Interviewer: The target is a polyphenol oxidase C-terminal domain-containing protein from Pentapetalae.

Target sequence: MAGIPTTPATFPMSLDKPTTVMVARPAKKEREKEEEEVLVIEGIEINRNEFVKFDVFINDEDEETAAGGGAEKAECAGSFVNVPHKHRNGHSGDGGKVKKTQLRIGISELLEDLGVEEDDEDVVVKLVPRCENVHVTIGGIKIENE

Starting antibody Fv: VH: QVQLQESGPGLVKPSETLSLTCTVSGFSDRNYADHWVRQAPGKGLEWLGVIFWNGNTKYNTPFTSRLTISVDTSKNQFSLKLSSVTAADTAVYYCARTDSSQDQHWGQGTLVTVSS VL: EIVLTQSPDFQSVTPKEKVTITCRASQSVSSFLHWYQQKPDQSPKLLIKHASESLSGIPSRFSGSGSGTDFTLTINSLEAEDAATYYCQQPLNGTWTFGQGTKLEIK

A model of the two together, with the target as the first chain:
């Protein structure tokens, strides 16, 4: 495999470089219901006072995605962005500086557009950080039907 | 339910290779990591290394020259080989698997004694 | 290389007392700190995940707190069956670290 290094992941993980995760799709029988496949990136922990951005790609074999750009690519499923808040008296410090959240992205149309077939049991999700010198940890990733 | 079971010889001679296998059943998550941990008698838990779903490995620094972790997906097994063992490698060896929901599944452990 | 240091190493306690065990990480692990209980001749059993998340089947007298580098396991109203060794563990990036352990004995 040539190109920009991606790090295999196990959870929980620090997202400080482009990371590749193989994610199981819901069972084929469950996918035949009229439900949306939803990619869930859970247990996202960040410092609420830091700008954080990462992009999410599905089945992206392009090694240049990590170098920049790519939000316009067909493989881009979405992005996570945290914009720091202004400090106000009595507003900071509630529960500490850590923000815990998740990202949920409907991906059924994207998977069809990418040519993912009924018999494909997995997809490859690539997480690409777009910020430097900040800390992002991710607790897990899965695909659900909703 | 997920079950892990260690297997292998309970006695290994010094300077030989310790080989253990962990058999996994009841697991369906494709995003997993397989760990080996050991515990010498009366001592704490010591992480040895991990093999990821994509076949990559990471080893704890003291073991990088002696440790090999591998996987046999057709048998739902992963394995440990620790070369050039001494009495200091006598321990209970545990296998463990983590999944994408951060659940951890542990084997019952198997004692390996290194003795002449 | 994240080092976890537990305190105390050993404690002898009376049933029904409150017990506090601490774990300090050499660098931040966010909330990703687990606590295990290990009874003699048994494998470690996960008690608390993510610093404070309770698990099904674990008595409510066990609780955890903390984030970043300083973490605490609390056993409210200790019972005789809680005599065991307790370990903290950080799981980030698959490169696990364990604390050295805290052994609890019942008087």
């Amino acid at each position: 495999m040539a190109g920009i290094p991606t790090t295999p992941a196990t959870f929980p993980m620090s997202l400080d470089k482009p990371t590749t995760v193989m994610v199981a799709r819901p069972a084929k029988k469950e996918r035949e219901k009229e439900e949306e496949e939803v990619l869930v990136i859970e247990g996202i922990e960040i410092n609420r006072n830091e700008f954080v951005k990462f992009d999410v790609f599905i089945n992206d074999e392009d090694e240049e995605t990590a170098a920049g750009g790519g939000a316009e690519k067909a493989e881009c499923a979405g992005s996570f962005v945290n914009v720091p808040h202004k400090h106000r008296n009595g507003h900071s410090g509630d529960g500490g500086k850590v923000k815990k959240t998740q990202l949920r992205i409907g991906i059924s149309e994207l998977l069809e557009d990418l040519g993912v077939e009924e018999d494909d049991e997995d997809v490859v999700v690539k997480l690409v950080p777009r910020c430097e010198n900040v800390h992002v940890t991710i607790g897990g990733i899965k695909i659900e039907n909703e | 339910q997920v079950q892990l079971q260690e297997s292998g010889p309970g006695l290994v001679k010094p300077s030989e290779t310790l080989s253990l296998t962990c058999t996994v059943s009841g697991f369906s998550d494709r995003n997993y990591a397989d760990h080996w941990v050991r515990q010498a008698p009366g001592k704490g838990l010591e992480w040895l290394g991990v093999i990821f779903w994509n076949g990559n490995t990471k080893y704890n620094t003291p073991f990088t020259s002696r440790l090999t972790i591998s996987v046999d997906t057709s048998k739902n097994q992963f394995s440990l080989k620790l070369s050039s063992v001494t009495a200091a490698d006598t321990a209970v060896y545990y296998c463990a698997r983590t999944d994408s929901s951060q659940d951890q599944h542990w084997g019952q452990g198997t004692l390996v004694t290194v003795s002449s | 290389e994240i080092v976890l240091t537990q305190s105390p190493d050993f404690q002898s306690v009376t049933p029904k007392e409150k017990v506090t065990i601490t774990c300090r990480a050499s660098q931040s692990v966010s909330s990703f700190l687990h606590w295990y209980q290990q009874k003699p001749d048994q494998s470690p059993k996960l008690l608390i995940k993510h610093a404070s998340e309770s698990l099904s089947g674990i008595p409510s007298r066990f609780s955890g707190s903390g984030s970043g580098t300083d973490f605490t396991l609390t056993i409210n109203s200790l019972e005789a069956e809680d005599a065991a060794t307790y370990y903290c563990q950080q799981p980030l990036n698959g490169t696990w670290t364990f604390g050295q352990g805290t052994k609890l004995e019942i008087k």

Designer: All structures and effects on binding here are computed, and none has been tested experimentally.

Interviewer: Numbering each chain sequentially, what does heavy-chain (HC) R30F do in CDR-H1?

Designer: It is predicted to be neutral, so the starting design remains our template. Arginine forms salt bridges with target E121 and D122, whereas phenylalanine finds no lasting partner. The pose shifts and HC W53 leaves target M22. The contacts don't explain why these losses cost so little.

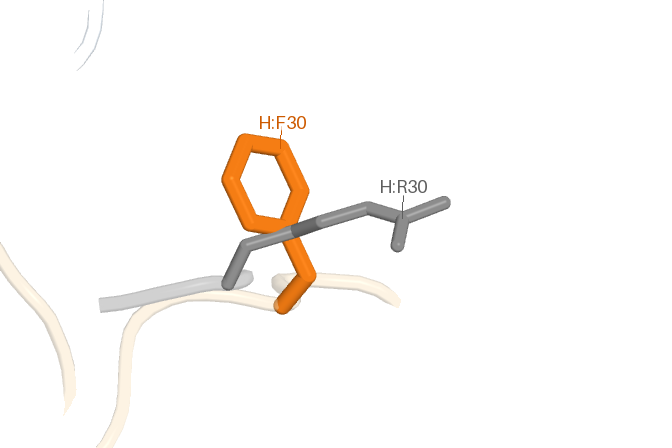
HC R30F, with the old binder overlaid on the new pose, the old side chain gray and the new orange; target residues, blue in close-ups, are too distant to draw. These views use one predicted model apiece and draw its polar contacts as dashes; the description keeps to bonds found in a majority of the models.

Interviewer: And lysine there, HC R30K?

Designer: It scores level with the template and isn't kept. Lysine preserves the positive charge and both salt bridges, giving up only the packing against target D122.

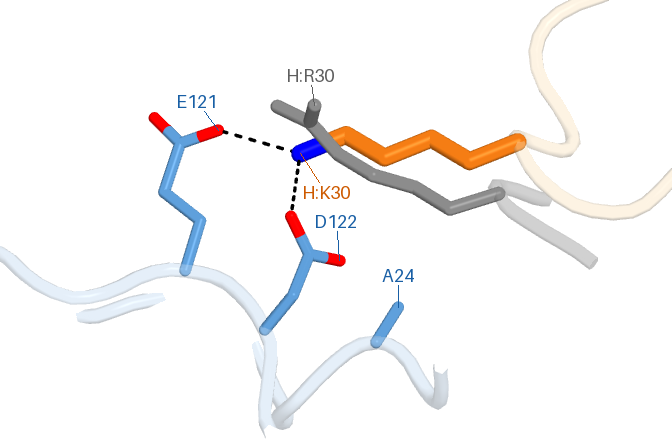
HC R30K with target A24, E121 and D122.

Interviewer: What about light-chain (LC) F32L, in CDR-L1?

Designer: Predicted binding is weaker. The phenylalanine lies against target P12, E45, T137 and G139, while the leucine mutant cannot be placed reliably. A broad, flat ring probably covers this patch better than a smaller, branched side chain.

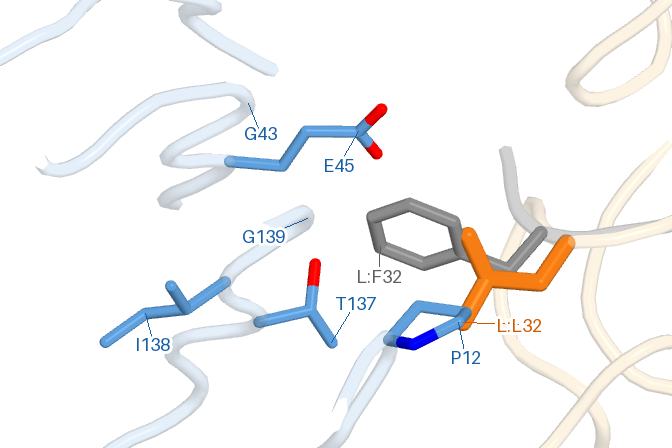
LC F32L with target P12, E45, T137 and G139.

Interviewer: How does HC S101R fare in CDR-H3?

Designer: Predicted binding is essentially unchanged, and serine stays. Neither residue holds a steady contact with the target, so the added charge seems to go unused.

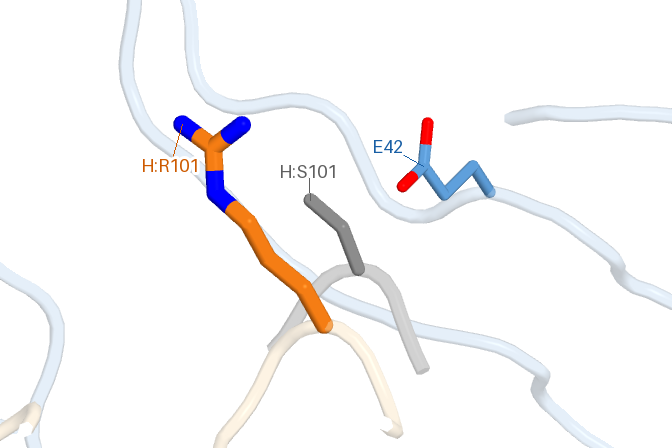
HC S101R with target E42.

Interviewer: And next door, HC S100E?

Designer: That substitution is predicted to be beneficial, and the mutant becomes the template. Serine only grazes target F11, G139, G140 and I141, and glutamate makes no persistent contact in this model. Longer-range electrostatics might contribute, but the contacts don't account for the gain.

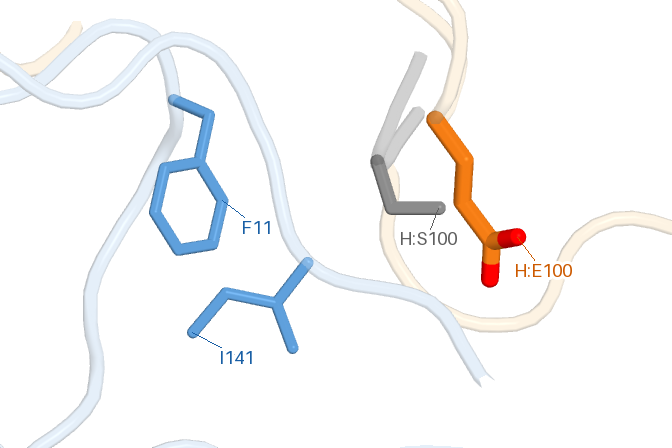
HC S100E with target F11 and I141.

Interviewer: What happens with HC N54D in CDR-H2?

Designer: It scores about the same as the new template, so asparagine stays. The two residues are similar in shape and both rest against target P8, a contact apparently indifferent to the charge.

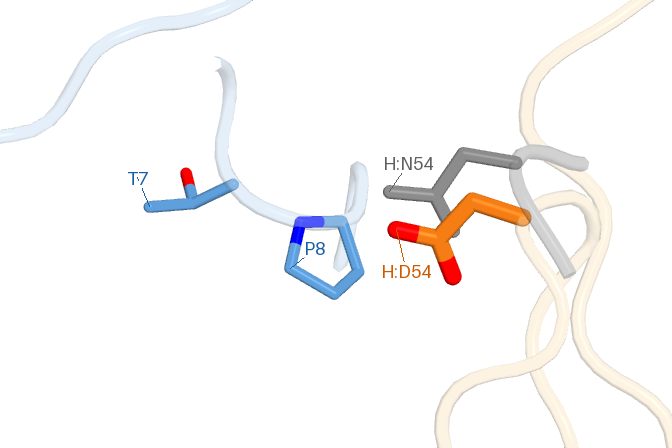
HC N54D with target T7 and P8.

Interviewer: Back in CDR-L1, what does LC S30H do?

Designer: This mutant is expected to be a weaker binder. Serine fits against target E45 and T137 and hydrogen-bonds to the latter. Histidine keeps that bond but packs against target E45 and V98, and LC L92 loses its contact with target M13. The larger ring may disturb the fit nearby.

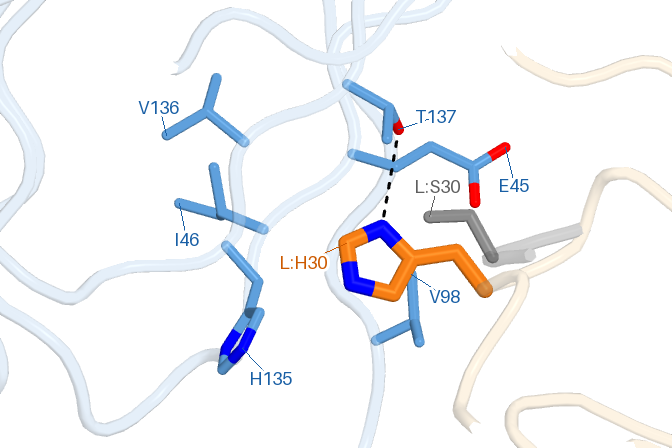
LC S30H with target E45, V98 and T137.

Interviewer: And its neighbor, LC S31R?

Designer: It scores far below the template. Serine hydrogen-bonds to target E45 through both backbone and side chain, and with arginine no dependable pose emerges. A positive charge beside glutamate sounds attractive, but the long side chain probably cannot reproduce that close geometry.

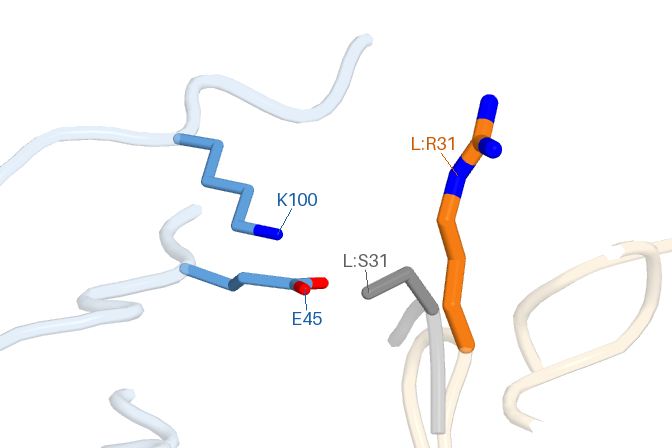
LC S31R with target E45 and K100.

Interviewer: What about removing a CDR-H1 side chain with HC N31G?

Designer: The predicted effect is neutral, and the template stands. Asparagine only brushes target M22, so there seems little to lose in this pose. Glycine has no stable contact, while LC L92 gains one with target T137.

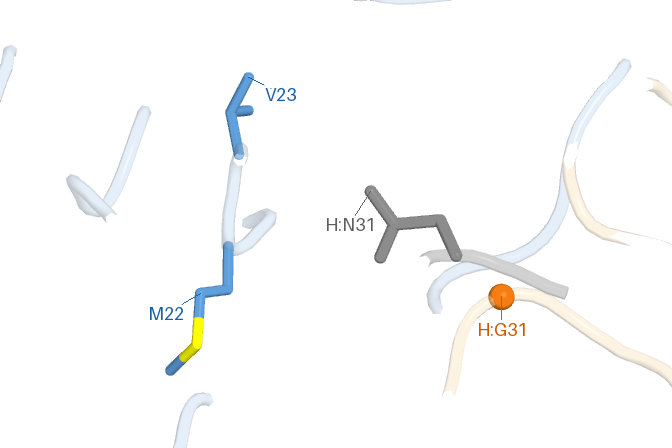
HC N31G with target M22 and V23.

Interviewer: How does LC S30I compare?

Designer: It is predicted to be strongly deleterious. Isoleucine adds branched bulk and lacks the hydroxyl that bonds to target T137. Either could matter, but the mutant's placement is too uncertain to tell.

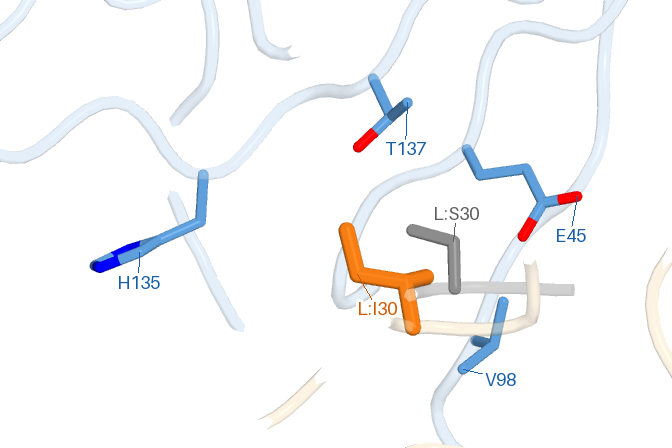
LC S30I with target E45, V98 and T137.

Interviewer: And LC S30Y?

Designer: Predicted binding is again much weaker, with no trustworthy pose. Tyrosine has a hydroxyl, but carries it at the far end of a large ring. Taken with histidine and isoleucine, this suggests that the space by target E45 and T137 suits a small polar residue.

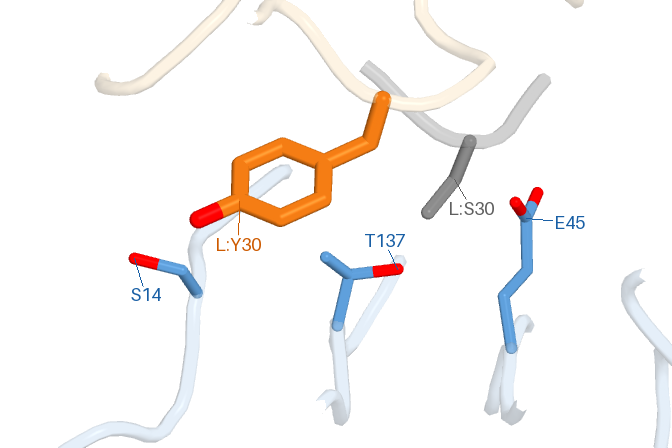
LC S30Y with target S14, E45 and T137.

Interviewer: What does HC Q102L do in CDR-H3?

Designer: It roughly ties with the template and isn't carried forward. Glutamine hydrogen-bonds to the backbone of target G139, whereas leucine leans on target F11. The hydrophobic contact may offset the lost bond.

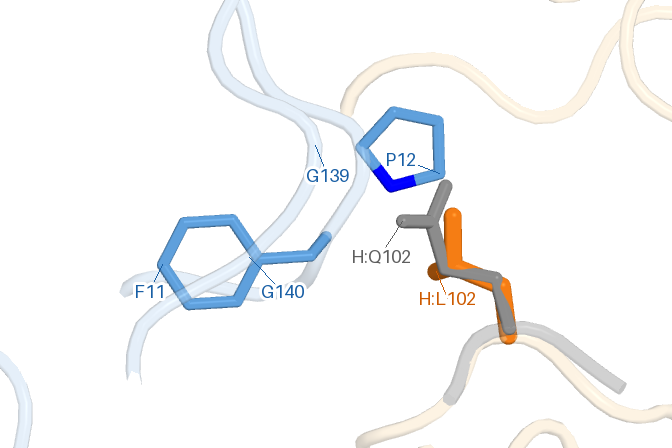
HC Q102L with target F11, P12, G139 and G140.

Interviewer: And LC N93M, in CDR-L3?

Designer: That scores below the template. The backbone-to-backbone hydrogen bond with target P12 survives, but methionine loses asparagine's bond to the backbone of target S14. The pose also moves, and LC S30 no longer packs against target E45. The amide probably helps hold the light chain in position.

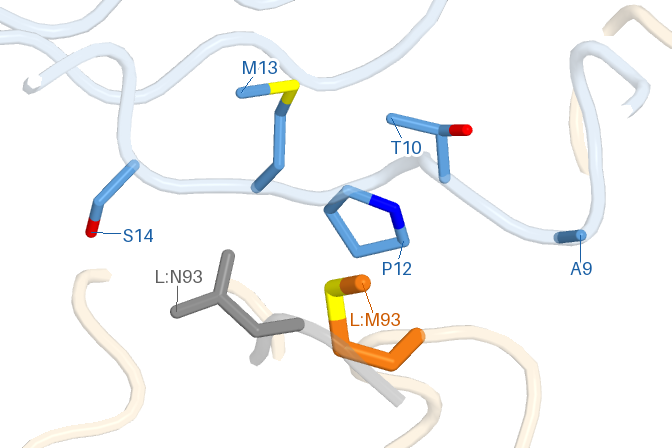
LC N93M with target P12, M13 and S14.

Interviewer: What about LC F32V?

Designer: It is expected to be a far weaker binder. In this template the ring covers target P12, T137 and G139, and valine leaves the pose unresolved. Valine is smaller still than leucine, so both results fit a need for a broad packing surface.

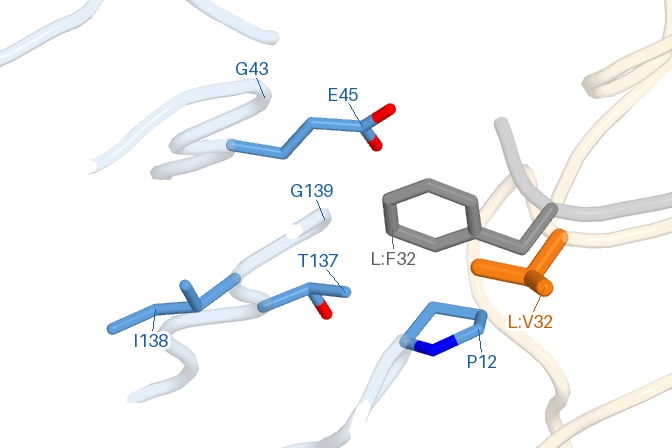
LC F32V with target P12, E45, T137 and G139.

Interviewer: And HC F52S, in CDR-H2?

Designer: Predicted binding is much stronger, and this mutant becomes the template. Phenylalanine sits against target T10, while serine just skims target A9, and the pose shifts. HC R30 gains a hydrogen bond to the backbone of target R25, and HC N31 both packs against target A24 and bonds to its backbone. In exchange, HC R30 loses its salt bridge to target D122, and LC S30 its packing against target T137. Removing the ring plausibly lets CDR-H1 settle into a better position.

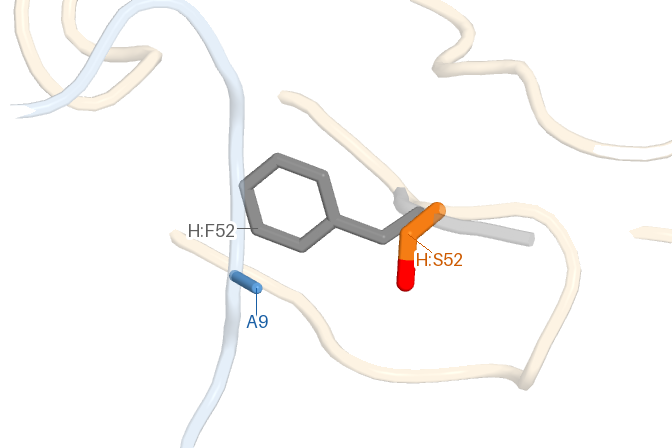
HC F52S with target A9, the old binder overlaid on the new pose.

Interviewer: What does HC E100V do in CDR-H3?

Designer: It is predicted to be highly deleterious, so glutamate stays. In the current pose glutamate lies against target K142, where its charge may be welcome. Valine contacts target E42 and G139 instead, and the binder shifts. HC Q102 picks up target P12, but the CDR-H1 contacts with target A24 and R25 disappear, which may explain the cost.

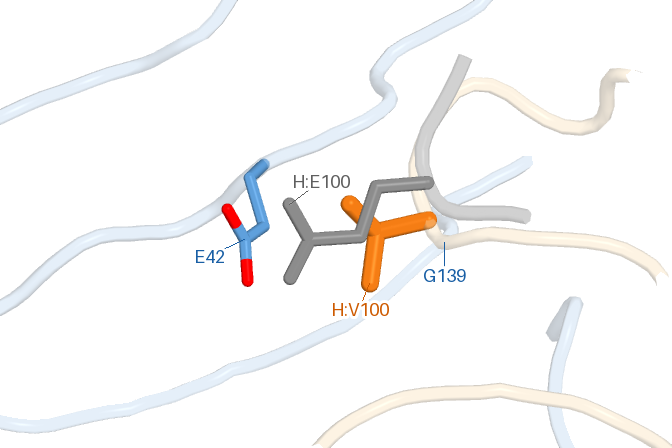
HC E100V with target E42 and G139, the old binder overlaid on the new pose.

Interviewer: Which design ranks highest overall?

Designer: HC F52S/S100E, which scores far above the start, with moderate confidence in its modeled interface.

Its sequence is: VH: QVQLQESGPGLVKPSETLSLTCTVSGFSDRNYADHWVRQAPGKGLEWLGVISWNGNTKYNTPFTSRLTISVDTSKNQFSLKLSSVTAADTAVYYCARTDESQDQHWGQGTLVTVSS VL: EIVLTQSPDFQSVTPKEKVTITCRASQSVSSFLHWYQQKPDQSPKLLIKHASESLSGIPSRFSGSGSGTDFTLTINSLEAEDAATYYCQQPLNGTWTFGQGTKLEIK

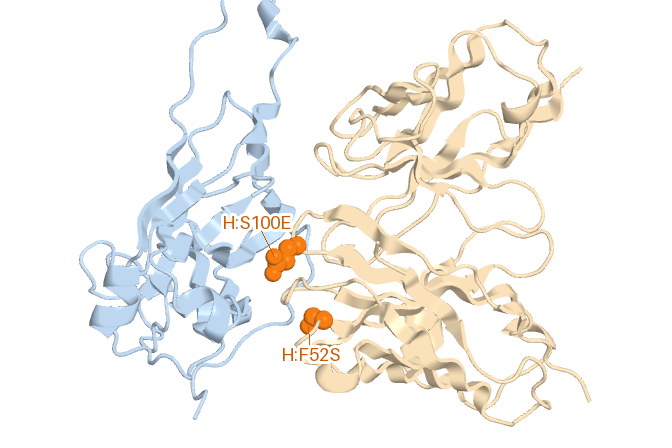
The whole final complex, with the target pale blue, the binder pale orange and the HC F52S/S100E side chains as orange spheres.

Interviewer: So what does this target want from a binder?

Designer: The predictions favor a closely fitted light chain: small polar serines at LC 30 and 31 beside target E45 and T137, an aromatic ring at LC 32 over target P12 and G139, and asparagine at LC 93 for the backbone of target S14. LC P91 and L92 add packing around target P12, though neither is varied here.

On the heavy chain they favor a small residue, serine, at HC 52 and glutamate at HC 100 near target K142. In that pose HC R30 and N31 bond to the backbone of target R25 and A24, and HC W53 covers target M22 through A24. The substitutions at HC 30, 31, 54, 101 and 102 look neutral, but all precede HC F52S, so that tolerance may not carry over.

The predictions argue against bulk at LC 30 or 31, smaller aliphatic residues at LC 32, methionine at LC 93, phenylalanine at HC 52 and valine at HC 100.